Designing a nanobody against a wheat dsRNA-binding fold domain

A tryptophan in a target loop is the most distinctive residue of this site, which is otherwise largely helical and mixes hydrophobic and charged side chains. The target is a Dicer dsRNA-binding fold domain-containing protein from durum wheat (Triticum turgidum subsp. durum), possibly a single domain of it. All structures are computed, and every effect described rests on a model's assessment of the interface rather than on measurement.

Target: MTEVTNSSCFGDGDQSITNRKKLREALLRQCKELDLICHGAHWILPRYTVLPSVSDGMYHASVRLRCLDFDMSLTGGLRPTPYEAKCSAAANMILELHKKAEEQEE

Starting nanobody: QVQLVEYGGGSVQAGGYLRLSCVASGSLSRFLIVGWYRQAPGKERELVASIFGLSIPKYADSVKGRFTISRDNAKNTVYLQMNSLKPEDTAVYYCAATRFFRNRKTYWGQGTQVTVSS

A model of the two together, with the target as the first chain:
């Protein structure tokens, strides 16, 4: 049953679920964005390693990005699925690329 | 090499809106940062908005909440939606695209005038 509640009783469960779906979808786009950045720049595509967390059924991933200017590996956060863990690592790599670009602008 | 051409400038009353477009003659996907700058008479050119990659925007404080930048690499185009325009937004607006990292270079358009009257 889709939960539909009146505002007078409880917070809307559909609103909370919708917000979590939006955040998850934004995270999942980070893997695609990193691939597109690498493809546009003619870099080797990112390489991922995904490992399960021993204690909680979660996953974490690392991503390596290697090109002429740098060779970096970063780890993402714990996520419920392997693919979300990959995209968390990709998000961190995108932020690091942004930081390096700002440092080079001089 | 790439050429950038701005469209959509013009005159508008305060509180109005304009949408600028910047069309690139070559592939925009090689440019990690694309953006818009503006220059009013007697002032230095200043950043208005930029986008890193496909999804990380940056805005000058003076335009936050009013302007929205986007890029469409398939169309080789960068957009600037300008809402709630003020006379202080009057300037020549320039498109810019920057390639990183080795051999960093910024390409500039010729500019388009935006005039906001009271």
């Amino acid at each position: 049953m889709t939960e539909v509640t009146n505002s007078s009783c409880f917070g809307d469960g559909d609103q909370s679920i919708t917000n979590r779906k939006k955040l998850r979808e934004a995270l999942l786009r980070q893997c695609k964005e990193l691939d597109l950045i690498c493809h546009g720049a003619h870099w080797i595509l990112p390489r991922y390693t995904v490992l399960p967390s021993v204690s909680d059924g979660m996953y974490h991933a690392s991503v390596r990005l290697r090109c002429l200017d740098f060779d970096m590996s970063l780890t993402g956060g714990l996520r419920p699925t392997p693919y979300e863990a990959k995209c968390s690592a990709a998000a961190n790599m995108i932020l690091e690329l942004h930081k390096k670009a700002e440092e080079q602008e001089e | 090499q790439v050429q950038l051409v701005e469209y959509g400038g013009g005159s508008v009353q305060a509180g109005g809106y304009l949408r600028l477009s910047c069309v690139a003659s070559g592939s925009l996907s090689r440019f990690l940062i694309v953006g818009w700058y503006r220059q009013a008479p007697g002032k230095e050119r200043e950043l208005v908005a930029s986008i890193f990659g496909l999804s990380i925007p940056k805005y000058a404080d003076s335009v936050k909440g009013r302007f929205t930048i986007s890029r469409d690499n398939a169309k080789n185009t960068v957009y600037l939606q300008m809402n709630s325009l003020k006379p202080e937004d009057t300037a020549v607006y320039y498109c810019a695209a920057t390639r990183f990292f080795r051999n960093r270079k910024t390409y500039w358009g010729q500019g388009t005038q935006v005039t906001v009257s009271s």

Numbering runs sequentially along each chain and follows no antibody scheme. Substitutions are always in the binder, and each variant is made from, and compared with, the best design so far.

1. Phe52Leu changes a CDR2 residue that rests against target Ile94, Leu97 and His98. Predicted binding is far weaker, and the variant has no reliable pose. Leucine is also hydrophobic, but probably cannot cover this helical surface as the flat ring does.

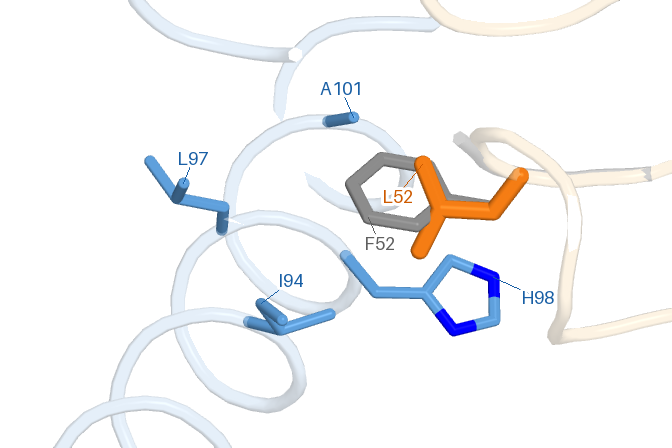
Phe52Leu, overlaid on the earlier pose near target Ile94, Leu97 and His98, with the old side chain gray, the new one orange and target residues blue. Dashes in these pictures mark polar contacts in a single prediction; the text counts only contacts that most of the models share.

2. Phe100Trp enlarges a CDR3 ring that lies against target Ala101 and Gln104. The substitution is predicted to destabilize the complex severely. The model cannot place the binder with confidence, so crowding by the larger ring is only a possible explanation.

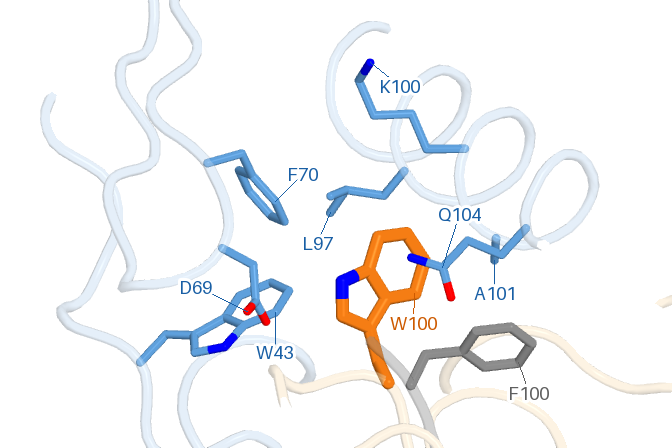
Phe100Trp with target Trp43, Leu97, Ala101 and Gln104.

3. Arg30Ser shortens a CDR1 side chain that only grazes target Gly40 and His42. Predicted binding is essentially unchanged, and Arg30 stays. Serine sits against Gly40, and the long, charged side chain appears to contribute little at this edge.

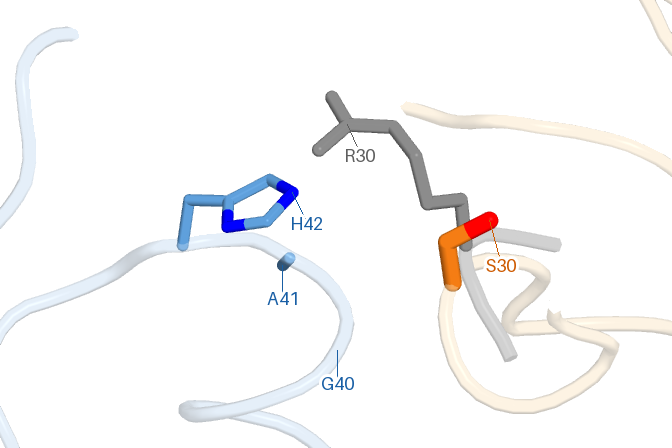
Arg30Ser with target Gly40, Ala41 and His42.

4. Phe100Val removes the ring beside target Ala101 and Gln104. The modelled interface improves, making this the best design so far. Valine touches only Ala101, but binder Arg104 gains hydrogen bonds to target Gln104 and the backbone of Ala101. The smaller residue may give that arginine room to approach the helix.

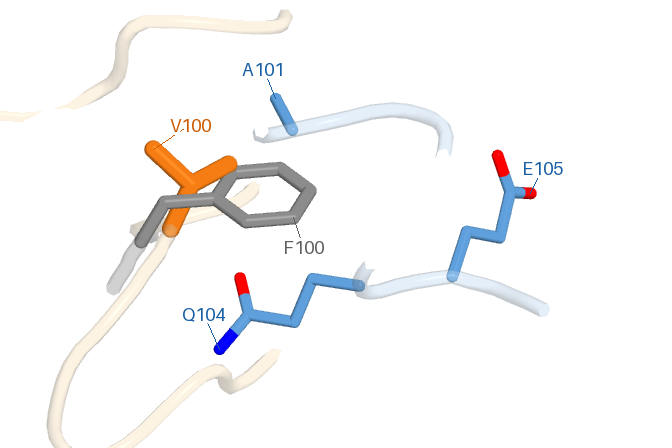
Phe100Val with target Ala101, Gln104 and Glu105.

5. Pro57Thr alters a CDR2 position with no consistent target contact. The result is a predicted gain, and Thr57 is carried forward. Threonine makes no lasting contact either, so the contacts do not explain the gain; releasing proline's backbone constraint may help the loop settle.

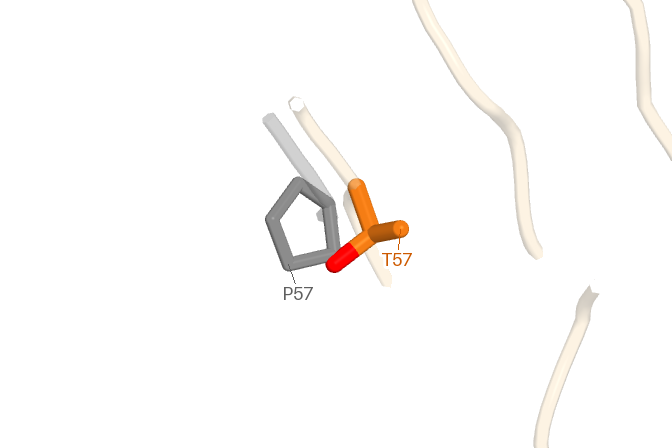
Pro57Thr, with no target residue close enough to be drawn.

6. Val100Phe restores the ring where valine touches target Ala101. This variant is predicted to bind much more weakly, so valine stays. Phenylalanine reaches target Ala101, Gln104 and Glu105, but binder Arg104 loses its hydrogen bonds, and binder Lys58 loses a salt bridge to target Glu102. The added packing apparently does not repay those polar losses.

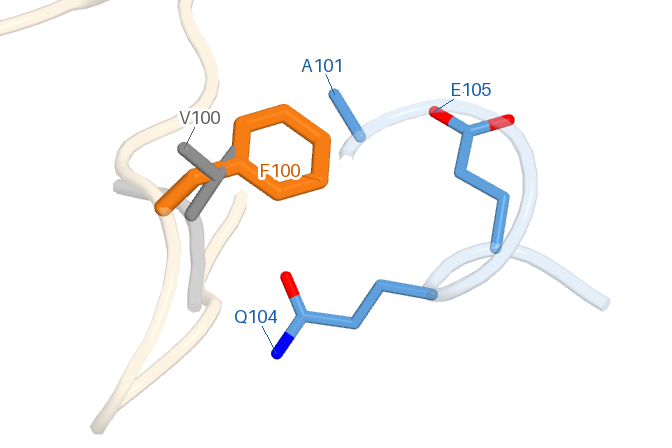
Val100Phe with target Ala101, Gln104 and Glu105.

7. Ile33Arg, Leu54Tyr and Val100Phe come together. Beforehand, Ile33 in CDR1 only brushes target Ala101, Val100 rests on it, and Leu54 in CDR2 touches target Glu33 and Leu36, with a backbone hydrogen bond to Glu33. The combination is predicted to stabilize the complex and becomes the best design so far. Arg33 forms a salt bridge with target Glu105, Tyr54 covers target Glu33, Leu36 and Ile37, and Phe100 meets target Ala101 and Glu105. The polar contacts lost in variant 6 disappear here too. Since Val100Phe alone was unfavorable, the new charge pair, the broader packing at position 54, or both probably compensate, but their shares cannot be separated.

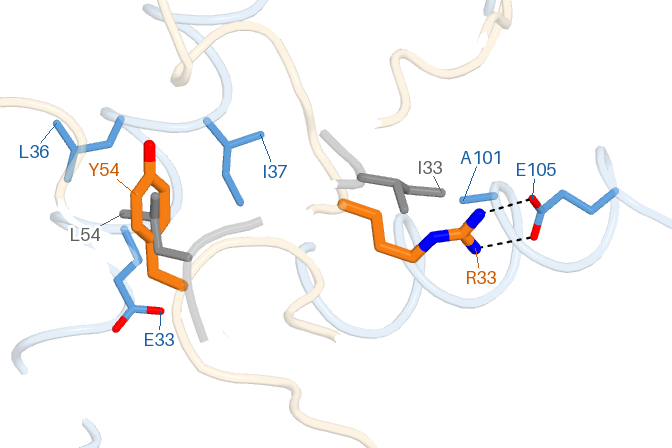
Leu54Tyr and Ile33Arg with target Glu33, Leu36, Ile37, Ala101 and Glu105.

8. Ser55Phe replaces a CDR2 hydroxyl that hydrogen-bonds to target Glu33. The modelled interface deteriorates, and serine is kept. The ring lies against target Arg29 and Glu33 but cannot supply that bond, and this charged surface probably suits a small polar partner better.

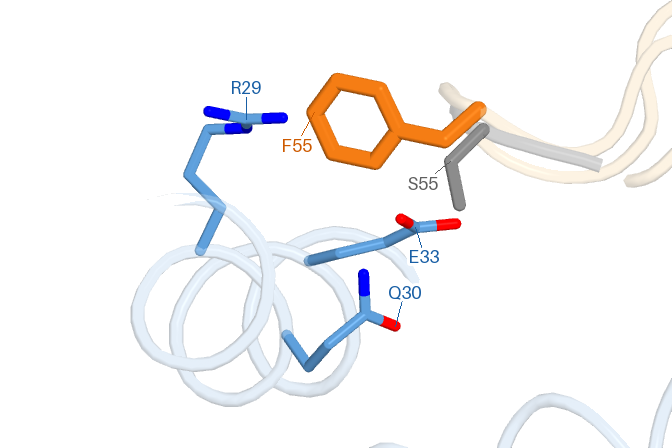
Ser55Phe with target Arg29, Gln30 and Glu33.

9. Phe101Thr changes a CDR3 residue nestled among target Trp43, Asp69, Phe70, Leu97, Lys100 and Ala101, whose backbone hydrogen-bonds to target Gln104. A large predicted loss follows. Threonine scarcely reaches target Ala41 and Asp69. Binder Tyr54 gains a backbone hydrogen bond to target Glu33 but leaves Ile37, and binder Phe100 leaves target Glu105. Emptying this largely hydrophobic pocket seems to unsettle the wider interface.

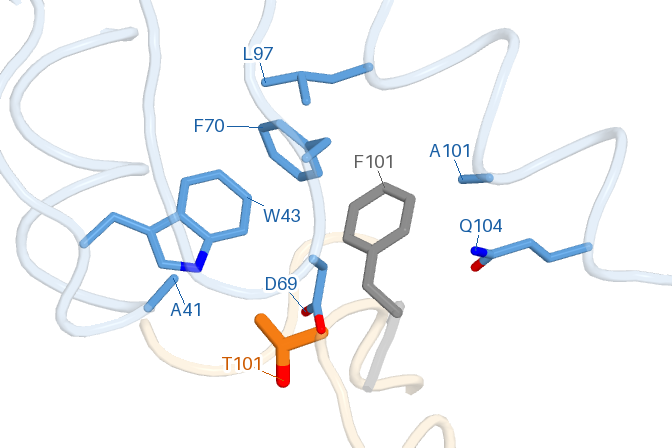
Phe101Thr with target Trp43, Asp69, Phe70, Leu97 and Ala101.

10. Phe101Tyr adds a hydroxyl to the ring in that same pocket beside target Trp43 and Phe70. Predicted binding holds about level, and phenylalanine remains. Tyrosine preserves the contacts and adds a hydrogen bond to the backbone of target Leu97. The ring seems to be what matters, with the new bond perhaps only offsetting the cost of burying a hydroxyl.

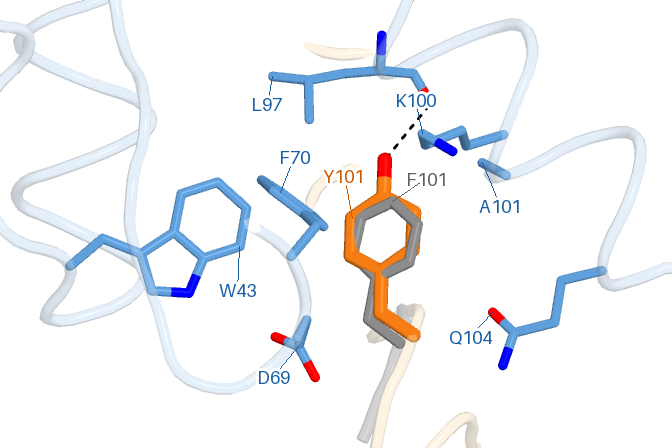
Phe101Tyr with target Trp43, Asp69, Phe70, Leu97 and Lys100.

11. Tyr54Phe removes the hydroxyl from the ring covering target Glu33, Leu36 and Ile37. The modelled interface is about as good as before, and tyrosine is retained. Phenylalanine still touches Glu33 and Leu36, giving up Ile37 while making a backbone hydrogen bond to Glu33. The hydroxyl therefore looks dispensable.

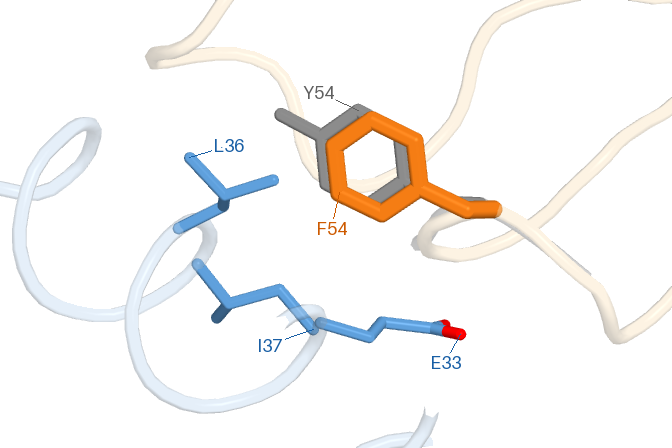
Tyr54Phe with target Glu33, Leu36 and Ile37.

12. Arg30Leu, Phe52Ile and Tyr54Phe are combined. Arg30 lightly touches target Gly40, Phe52 now lies on target Leu97, His98 and Ala101, and Tyr54 spans target Glu33, Leu36 and Ile37. Predicted binding is far weaker, with no dependable pose. Phe52Ile is the likeliest cause, since Tyr54Phe alone was neutral, position 30 tolerated serine, and leucine at 52 was also costly. This variant does not isolate it, however.

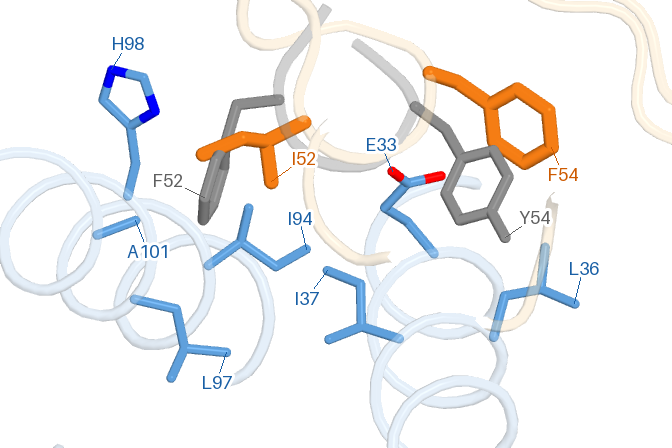
Phe52Ile and Tyr54Phe with target Glu33, Leu36, Ile37, Leu97, His98 and Ala101.

13. Phe100Ile puts a branched side chain where the ring meets target Ala101 and Glu105. The variant is predicted to bind more weakly and is set aside. Isoleucine touches only Ala101, while binder Arg33 gains packing against target Glu105. The similar valine helped earlier, but the hydrogen bonds that binder Arg104 gained then do not return. The preferred size here may depend on neighbors such as Arg33.

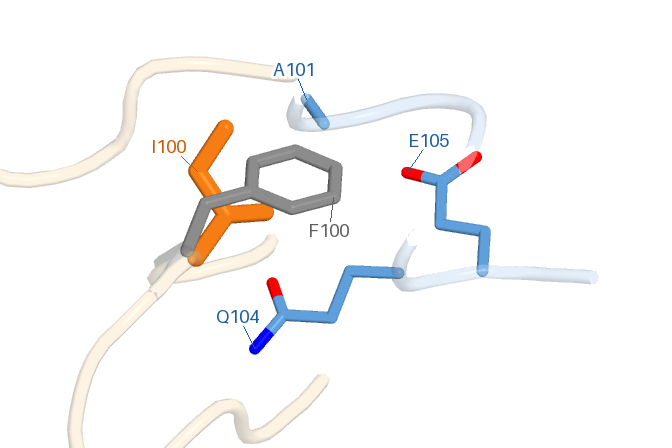
Phe100Ile with target Ala101, Gln104 and Glu105.

14. Phe52Tyr adds a hydroxyl to the ring lying on target Leu97, His98 and Ala101. The predicted loss is large, and the binder's placement becomes uncertain. Taken with the aliphatic replacements, this suggests a close fit that needs the ring yet cannot accommodate an extra polar group.

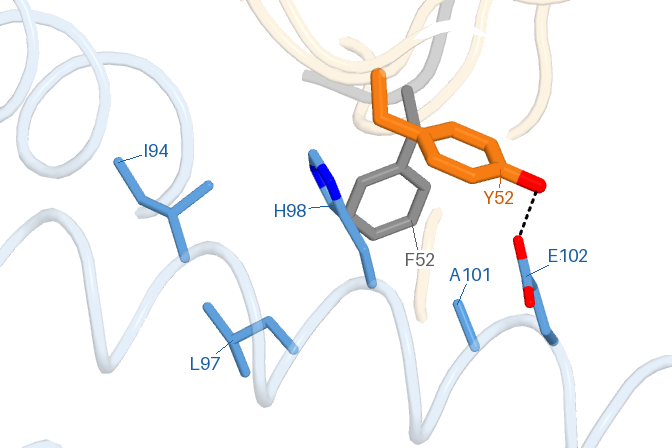
Phe52Tyr with target Ile94, Leu97, His98, Ala101 and Glu102.

15. Phe100Lys introduces a positive charge in place of the ring beside target Ala101 and Glu105. The modelled interface deteriorates sharply, and no trustworthy pose emerges. Although a glutamate is near, lysine may pack poorly on the alanine and be repelled by binder Arg33 and Arg104.

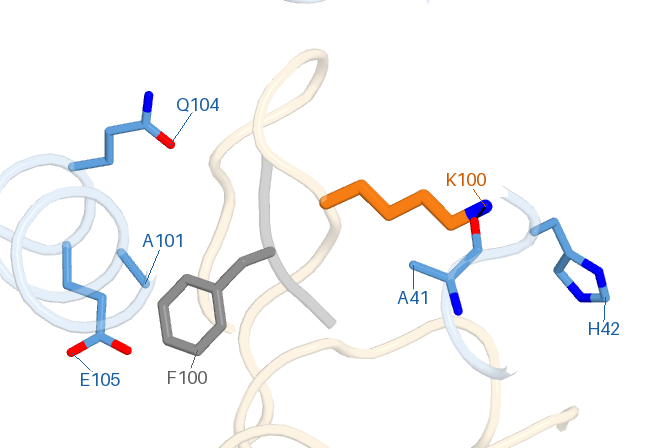
Phe100Lys with target Ala41, His42, Ala101, Gln104 and Glu105.

16. Gly53Phe adds a side chain at a CDR2 position that just skims target Ile37. This is predicted to destabilize the complex, so glycine stays. The new ring takes over target Glu33, Leu36 and Ile37, while binder Tyr54 loses its packing on them and gains a backbone hydrogen bond to Glu33. The rings appear to compete for one surface, and the loop may also need glycine's flexibility.

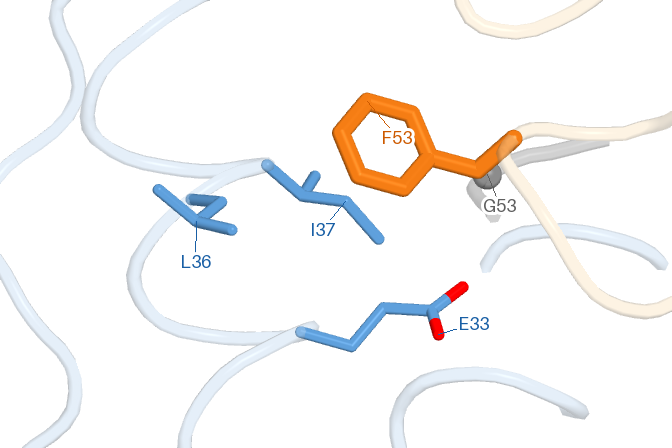
Gly53Phe with target Glu33, Leu36 and Ile37.

The best design overall is variant 7, which differs from the start by Ile33Arg, Leu54Tyr and Pro57Thr. Its interface is modelled with confidence, and it is predicted to bind far more tightly than the starting nanobody.

Final nanobody: QVQLVEYGGGSVQAGGYLRLSCVASGSLSRFLRVGWYRQAPGKERELVASIFGYSITKYADSVKGRFTISRDNAKNTVYLQMNSLKPEDTAVYYCAATRFFRNRKTYWGQGTQVTVSS

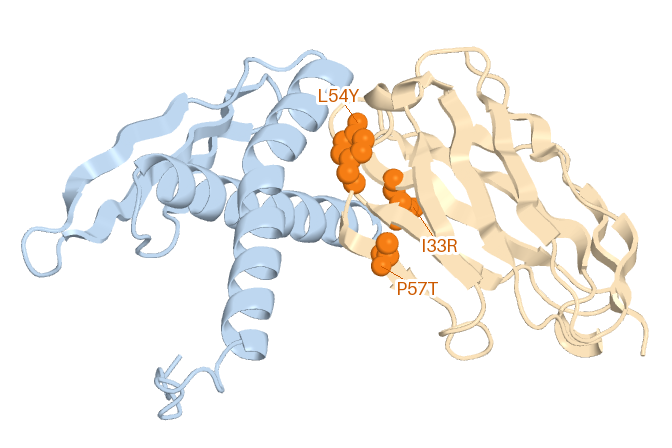
The final complex, with the target pale blue, the binder pale orange and side chains that differ from the start as orange spheres.

The predictions favor a binder built around two aromatic anchors. Position 101 needs a ring, phenylalanine or tyrosine, in the pocket by target Trp43, Phe70 and Leu97. Position 52 is stricter, with only phenylalanine faring well against target Leu97 and His98. On the other helix, either ring serves at binder position 54 over target Glu33 and Leu36, flanked by binder Gly53 and a hydrogen-bonding Ser55.

Around this core, the favored design pairs binder Arg33 and Arg104 with target Glu105, and binder Arg102 with target Asp69, though none of these salt bridges is tested alone. Threonine is preferred to proline at binder position 57. Position 100 suits a moderately sized hydrophobic residue chosen with its neighbors: valine in the earlier setting, phenylalanine alongside Arg33 and Tyr54. The predictions argue against tryptophan or lysine there, against shrinking either anchor or adding a hydroxyl at 52, and against bulky rings at 53 or 55 that gain contacts at the expense of existing ones.